Client: The target is a UEV domain-containing protein from Otomorpha.

Target sequence: MTTITKKSVKKMLPKTYKHRKVVLAEIITVLSQYKYLEPVLDRFVYTDGTVKQLISLVGTIQVVCQGKHYNTPVCIWLEQSYPCTAPICYVHPTKEMMVISSSYMNNNGQVLLPYLDEWTHPEYDLISLIQVMIAVFSETPPLCMRPKALTNSQAYSVAENCVALLREDGLPFQGNNETNC

Starting minibinder: NEEFTKEEAEKEFKELKELAKNIEDKNEVFYGIAIDMLQELEDYLNSGKKKFSKVEYRRAKRLFKVFQ

The predicted pose of the binder on its target:
């Protein structure tokens, strides 16, 4: 089992990040409180085709909905000018899950929060963002279990069917809109 | 000016307490978070310091306003 340290995150963080001390400090704070997140360095593809190597926080956050505990899979990308830009946040459904779109979540699993739209440093930070996501998801779950080979709508409710799987490999999903935006 | 006097910080803390009361009916999970943050800010206020970071109060205020 690998312990994530400040040194290991610092080595992982590309030199292209403009505010490295802030990024490092906020990542370490998040990792100290959210044990099922890990930093991942990967290529991010923007809608205009631009590709950048960005750090993300990948894994699960625990959400309580209707008294039940769920591990919700998420990915939080930090752009090179973070904290001057808001994080880009996704939920990552497993094969057995599907996204529930809402005012807080598009069909591609991107998180849409006013908190992200109003982002300014230093009043907005990653810890607070995760707390907002947990609170929003507690009322409006972002994921549910996919019906097995047949439709079984009677067996599902949104809250009871949200199942999170921890990704052992830590990789984001690959697809047109799942990991690149 | 990035710091409050203790009197100013006490005023901001009272405002945050009022905002937190409105959260309870909106989102029970976040209300628990807000109460914990209020406890941390109260400990900060009572730490013996004479100057208090405005950023800490602004961050809490922005966060509490999400669930108004």
């Amino acid at each position: 089992m690998t312990t994530i340290t400040k040194k290991s995150v610092k080595k992982m963080l590309p030199k292209t990040y403009k505010h490295r001390k802030v990024v490092l400090a906020e990542i370490i704070t998040v990792l100290s409180q959210y044990k099922y997140l890990e930093p991942v360095l990967d290529r991010f593809v923007y809608t205009d085709g631009t590709v950048k190597q960005l750090i993300s926080l990948v894994g699960t956050i625990q959400v309580v909905c209707q008294g039940k505990h769920y591990n919700t899979p998420v990915c939080i990308w930090l752009e090179q000018s973070y904290p001057c830009t808001a994080p880009i946040c996704y939920v990552h459904p497993t094969k057995e899950m599907m996204v529930i779109s809402s005012s807080y979540m598009n069909n591609n699993g991107q998180v849409l929060l006013p908190y992200l739209d109003e982002w300014t440093h230093p009043e907005y930070d990653l810890i607070s963002l995760i707390q907002v996501m947990i609170a929003v998801f507690s009322e409006t779950p972002p994921l549910c279990m996919r019906p097995k080979a047949l439709t079984n709508s009677q067996a599902y409710s949104v809250a009871e069917n949200c199942v999170a799987l921890l990704r052992e490999d830590g990789l984001p999903f690959q697809g047109n809109n799942e990991t690149n935006c | 000016n990035e710091e409050f006097t203790k009197e100013e910080a006490e005023k901001e803390f009272k405002e945050l307490k009022e905002l937190a009361k409105n959260i309870e009916d909106k989102n029970e999970v976040f209300y628990g978070i807000a109460i914990d943050m209020l406890q941390e800010l109260e400990d900060y206020l009572n730490s013996g310091k004479k100057k208090f970071s405005k950023v800490e109060y602004r961050r809490a205020k922005r966060l509490f306003k999400v669930f108004q």

Consultant: All structures and changes in binding discussed here are computed predictions, unconfirmed by measurement.

Client: With the starting binder as the reference, is binding impaired by editing its asparagine 27 to threonine and valine 29 to tyrosine?

Consultant: Yes, predicted binding is severely impaired. In the reference, loop residue Asn27 hydrogen-bonds to the backbone of target Ala135, while Val29 on helix 2 rests against target Ser138. The variant cannot be placed reliably on the target. Threonine may fall short of that backbone, or tyrosine may crowd the surface.

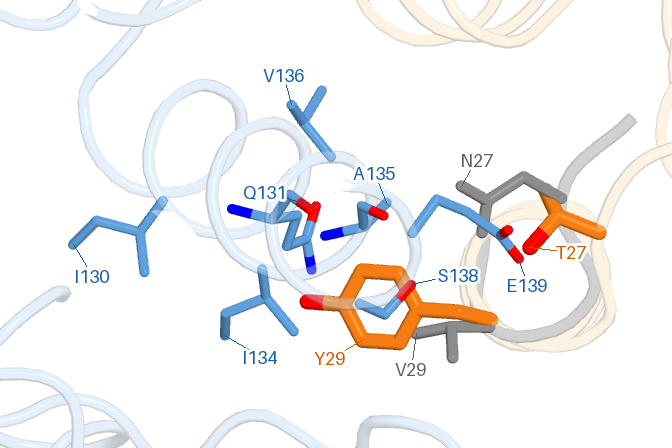
Asparagine 27 to threonine and valine 29 to tyrosine, overlaid on the reference pose, with old side chains gray, new ones orange and target residues, including Ala135 and Ser138, blue. In every panel, a dashed line is a polar contact in that particular model; the text goes by what most predictions agree on, which may be fewer bonds.

Client: Is it true that phenylalanine 67 to tryptophan would leave binding unaffected?

Consultant: No, binding is expected to drop. Either ring at this binder loop position lies against target Ala135 and Val136. Tryptophan finds no new partner, and may be too bulky for this small nonpolar patch.

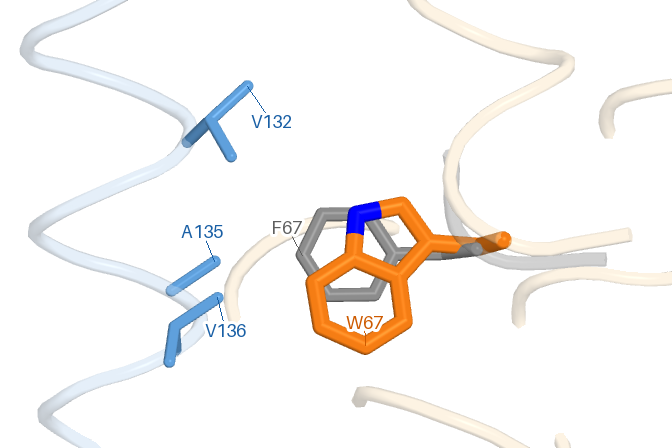
Phenylalanine 67 to tryptophan, beside target Val132, Ala135 and Val136.

Client: Does phenylalanine 30 to glutamine give the target a stronger partner than the reference?

Consultant: No, a much weaker one in the predictions. Phe30, on binder helix 2, covers target Ala135, whereas the variant has no dependable bound arrangement. A flexible, polar amide is probably a poor substitute for a ring against alanine's methyl group.

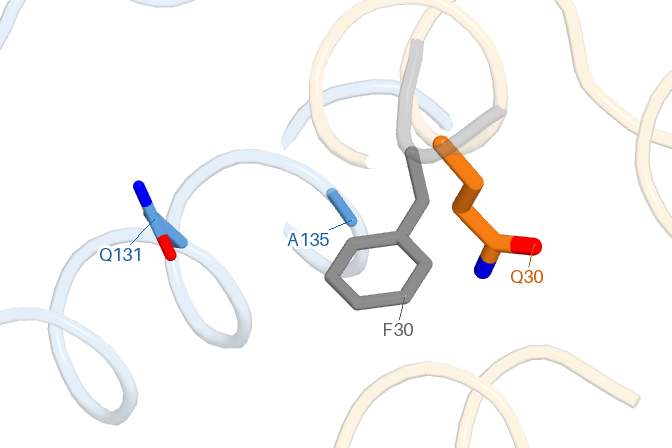
Phenylalanine 30 to glutamine, near target Gln131 and Ala135.

Client: Do asparagine 27 to histidine and arginine 62 to leucine reduce binding?

Consultant: Yes, they sharply reduce predicted binding. The binder gives up Asn27, which bonds to target Ala135, and Arg62 on helix 3, which lies against target Tyr124. Where the replacements would sit is uncertain. Both variants that replace Asn27 fare badly, suggesting its hydrogen bond matters, though neither changes it alone.

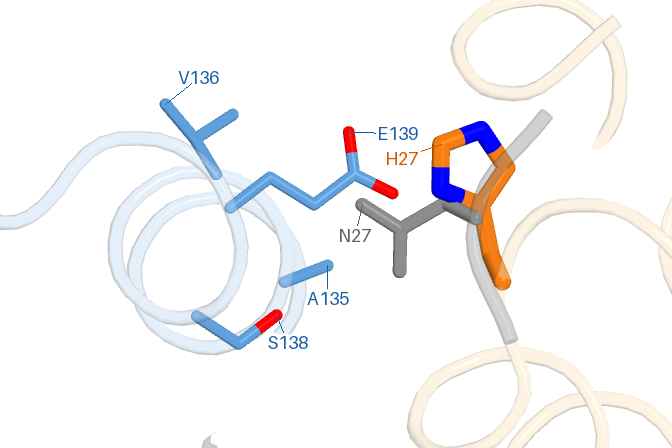
Asparagine 27 to histidine, near target Ala135, Ser138 and Glu139.

Client: After arginine 59 to lysine and phenylalanine 67 to tyrosine, does binding go down?

Consultant: Yes, computed binding goes far down. Arg59, on binder helix 3, hydrogen-bonds to the target's Pro122 backbone, leans on its Glu123 and forms a salt bridge with its Asp125. The variant's placement is unreliable. Lysine keeps the charge but may be unable to serve several partners as arginine's broad guanidinium group does, although this pair cannot separate the two edits.

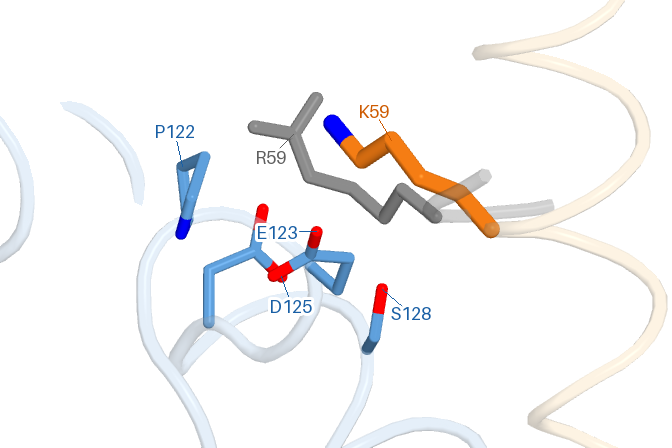
Arginine 59 to lysine, beside target Pro122, Glu123 and Asp125.

Client: Is binding impaired by arginine 58 to methionine together with arginine 59 to isoleucine?

Consultant: Yes, it is predicted to be badly impaired. These helix 3 arginines form salt bridges with target Glu123 and Asp125, respectively, and no convincing complex emerges without them. Nonpolar replacements presumably leave that acidic target loop short of charged partners.

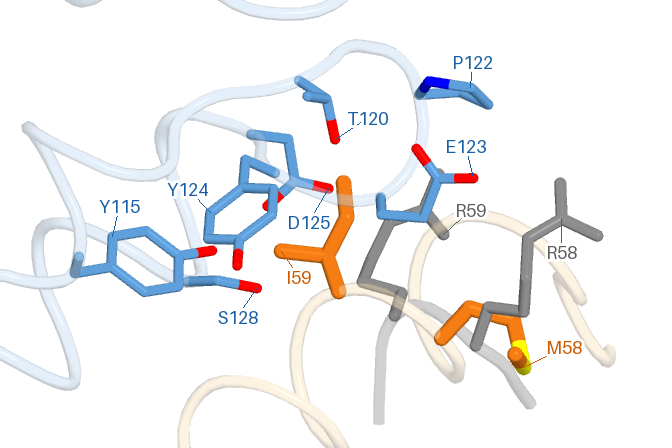
Arginine 58 to methionine and arginine 59 to isoleucine, overlaid on the reference pose near target Pro122, Glu123 and Asp125.

Client: Would isoleucine 33 to valine leave binding unaffected?

Consultant: Yes, predicted binding is essentially unaffected. Valine on helix 2 keeps isoleucine's contact with target Gln131, and binder Val29 picks up target Ala135. The missing carbon seems dispensable, but with no clear gain, the starting design remains the reference.

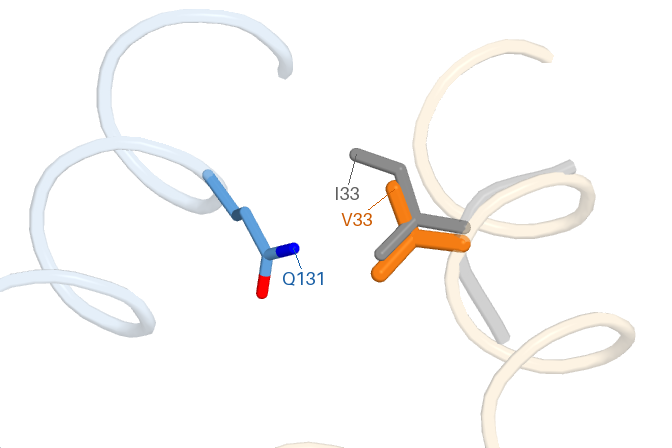
Isoleucine 33 to valine, beside target Gln131.

Client: Do asparagine 46 to glutamine and phenylalanine 67 to leucine make a stronger partner?

Consultant: No, a weaker one is predicted. Asn46 on binder helix 2 has no lasting contact with the target, so suspicion falls on removing the ring from target Ala135 and Val136. Leucine may cover them less well, but the variant's position is too uncertain to tell.

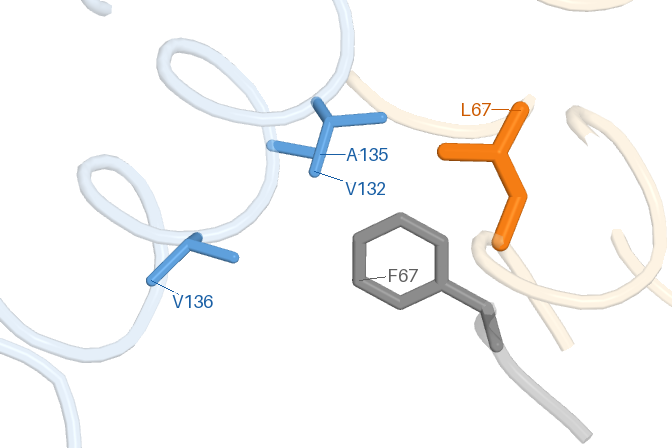
Phenylalanine 67 to leucine, near target Val132, Ala135 and Val136.

Client: Do phenylalanine 30 to tyrosine and arginine 58 to lysine reduce binding?

Consultant: Yes, they greatly reduce modelled binding, and leave no trustworthy fit. Tyrosine may push a hydroxyl into the nonpolar contact with target Ala135, consistent with glutamine's poor showing there. Lysine could also weaken the salt bridge to target Glu123.

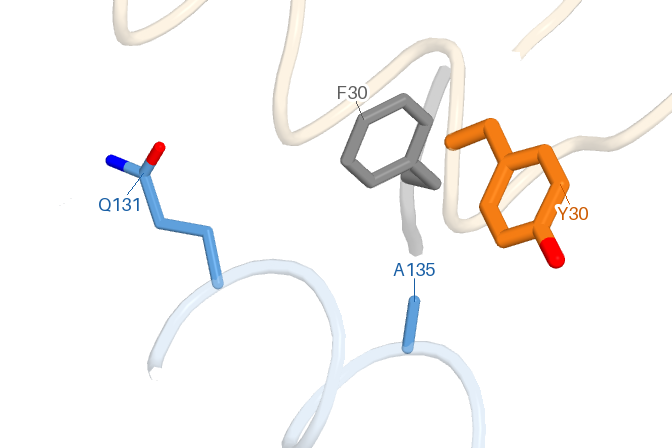
Phenylalanine 30 to tyrosine, near target Gln131 and Ala135.

Client: After glutamine 39 to asparagine, does binding go down?

Consultant: No, predicted binding goes up instead, and this variant becomes the reference. Neither amide at this helix 2 position touches the target consistently, so the contacts do not explain the gain.

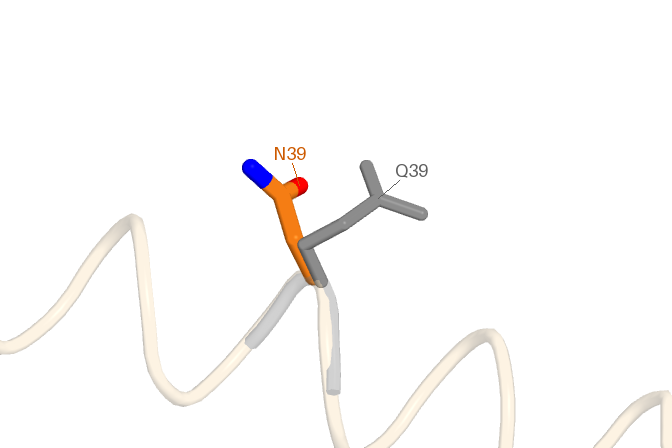
Glutamine 39 to asparagine, with no target residue close enough to show.

Client: Is binding impaired by leucine 63 to phenylalanine plus phenylalanine 67 to tyrosine?

Consultant: Not at all; it is predicted to be greatly enhanced. On binder helix 3, Leu63 meets only target Ser128, while Phe63 also reaches Gln131 and Val132 along the target helix. Binder Tyr67 merely grazes target Ala135, Val136 and Glu139, and binder Asn27 gains contact with that glutamate.

The broader coverage by Phe63 is the likeliest explanation, though the edits come as a pair, and both enter the reference. Since Tyr67 is tolerated here, Lys59 looks the more likely culprit in their earlier pairing.

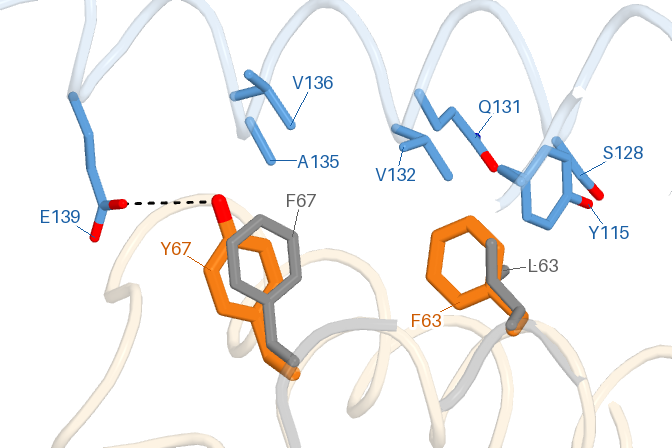
Leucine 63 to phenylalanine and phenylalanine 67 to tyrosine, along target Ser128, Gln131, Val132, Ala135 and Val136.

Client: Is it true that valine 55 to alanine and arginine 62 to histidine would leave binding unaffected?

Consultant: No, computed binding drops. On helix 3, Ala55 still meets target Pro122, and His62 keeps arginine's contacts with target Glu123 and Tyr124, even adding a hydrogen bond to the latter. That bond may not make up for a smaller side chain against the proline, or less positive charge beside the acidic loop.

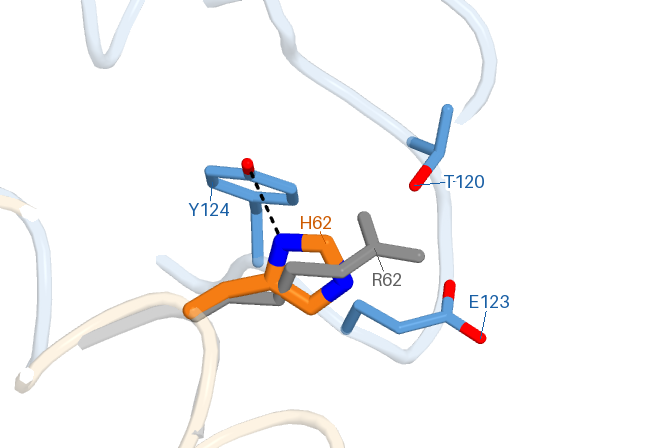
Arginine 62 to histidine, beside target Glu123 and Tyr124.

Client: Do phenylalanine 30 to leucine and phenylalanine 63 to leucine give the target a stronger partner?

Consultant: No, a far weaker one is expected. In the reference, both rings touch target Val132, and between them they span the target helix from Ser128 to Ala135. With leucines, the binder has no well-defined docking position, suggesting that smaller nonpolar side chains cannot fill this space.

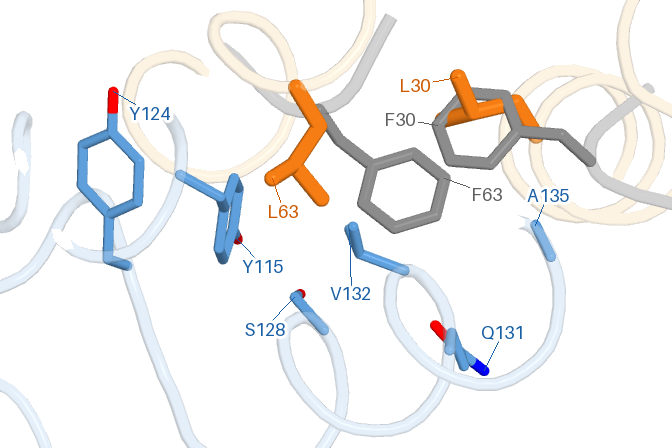
Phenylalanines 30 and 63 to leucine, overlaid on the reference pose near target Ser128, Gln131, Val132 and Ala135.

Client: Do valine 55 to tyrosine and phenylalanine 63 to tyrosine reduce binding?

Consultant: Yes, predicted binding falls steeply, and the new contacts cannot be assigned with confidence. Binder Tyr55 may be too large for valine's place against target Pro122, or Tyr63 may bury an unpaired hydroxyl where phenylalanine meets target Ser128, Gln131 and Val132.

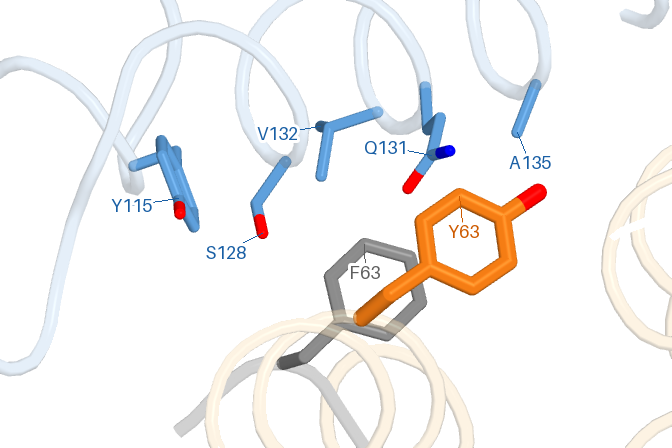
Phenylalanine 63 to tyrosine, near target Ser128, Gln131 and Val132.

Client: After arginine 62 to phenylalanine and tyrosine 67 to tryptophan, does binding go down?

Consultant: Yes, modelled binding goes down a long way. Binder Phe62 still lies against target Glu123 and Tyr124, and Trp67 sits more firmly on target Ala135 and Val136 than tyrosine does, so the contacts alone do not explain it. Lost charge at 62 and excess bulk at 67 would both fit the earlier variants.

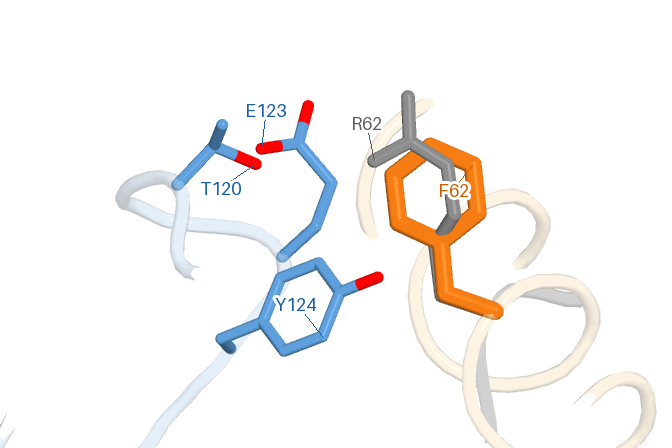
Arginine 62 to phenylalanine, beside target Glu123 and Tyr124.

Client: Is binding impaired by isoleucine 33 to tyrosine and arginine 58 to tyrosine?

Consultant: No, predicted binding is enhanced, and both edits are kept. Binder Tyr33 retains the contact with target Gln131. Tyr58 gives up the salt bridge to target Glu123 and only brushes that residue, while binder Val29 loses target Ser138. A flat ring at 33 may suit the glutamine's amide, but the contacts show no clear reason for the gain, and neither edit can take sole credit.

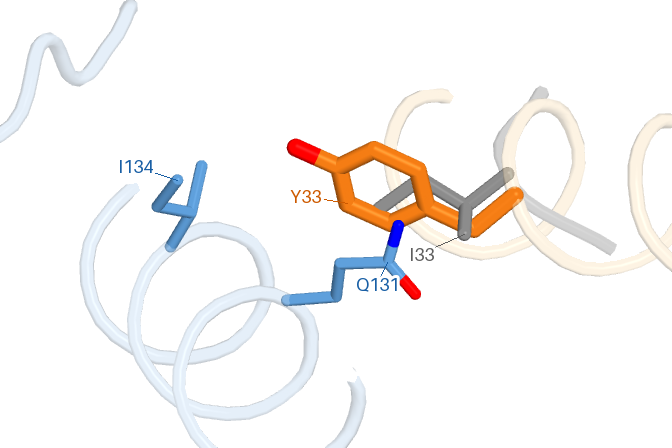
Isoleucine 33 to tyrosine, near target Gln131 and Ile134.

Client: Which design is best overall?

Consultant: That last variant, which is predicted to bind far better than the start. It carries Tyr33, Asn39, Tyr58, Phe63 and Tyr67.

Final sequence: NEEFTKEEAEKEFKELKELAKNIEDKNEVFYGYAIDMLNELEDYLNSGKKKFSKVEYYRAKRFFKVYQ

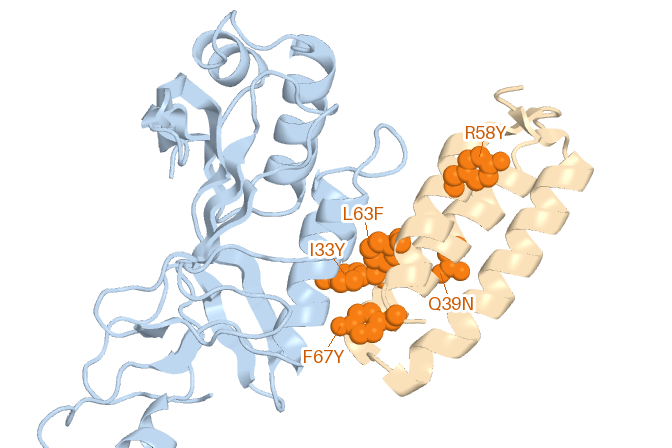
The final complex, with the target pale blue, the binder pale orange and side chains that differ from the start as orange spheres.

Client: What does this target want from a binder?

Consultant: Against the target helix from Ser128 to Glu139, the predictions favor phenylalanines at binder positions 30 and 63, with Asn27 hydrogen-bonding to the backbone. Compact binder valines complete the surface: Val29 on target Ala135, Val55 on target Pro122, and the unvaried Val66 on target Tyr115 and Val132. Binder position 33 accepts isoleucine, valine or tyrosine, while 67 suits phenylalanine or, alongside Phe63, tyrosine.

At the target's acidic loop, from Pro122 to Asp125, they favor binder arginines at 59 and 62, whereas the salt bridge from 58 appears expendable. They disfavor polar groups at 30 or 63, tryptophan or leucine at 67, and large rings at 29 or 55. Most of these preferences come from paired edits, so they are less certain than the penalties for glutamine at 30 and tryptophan at 67.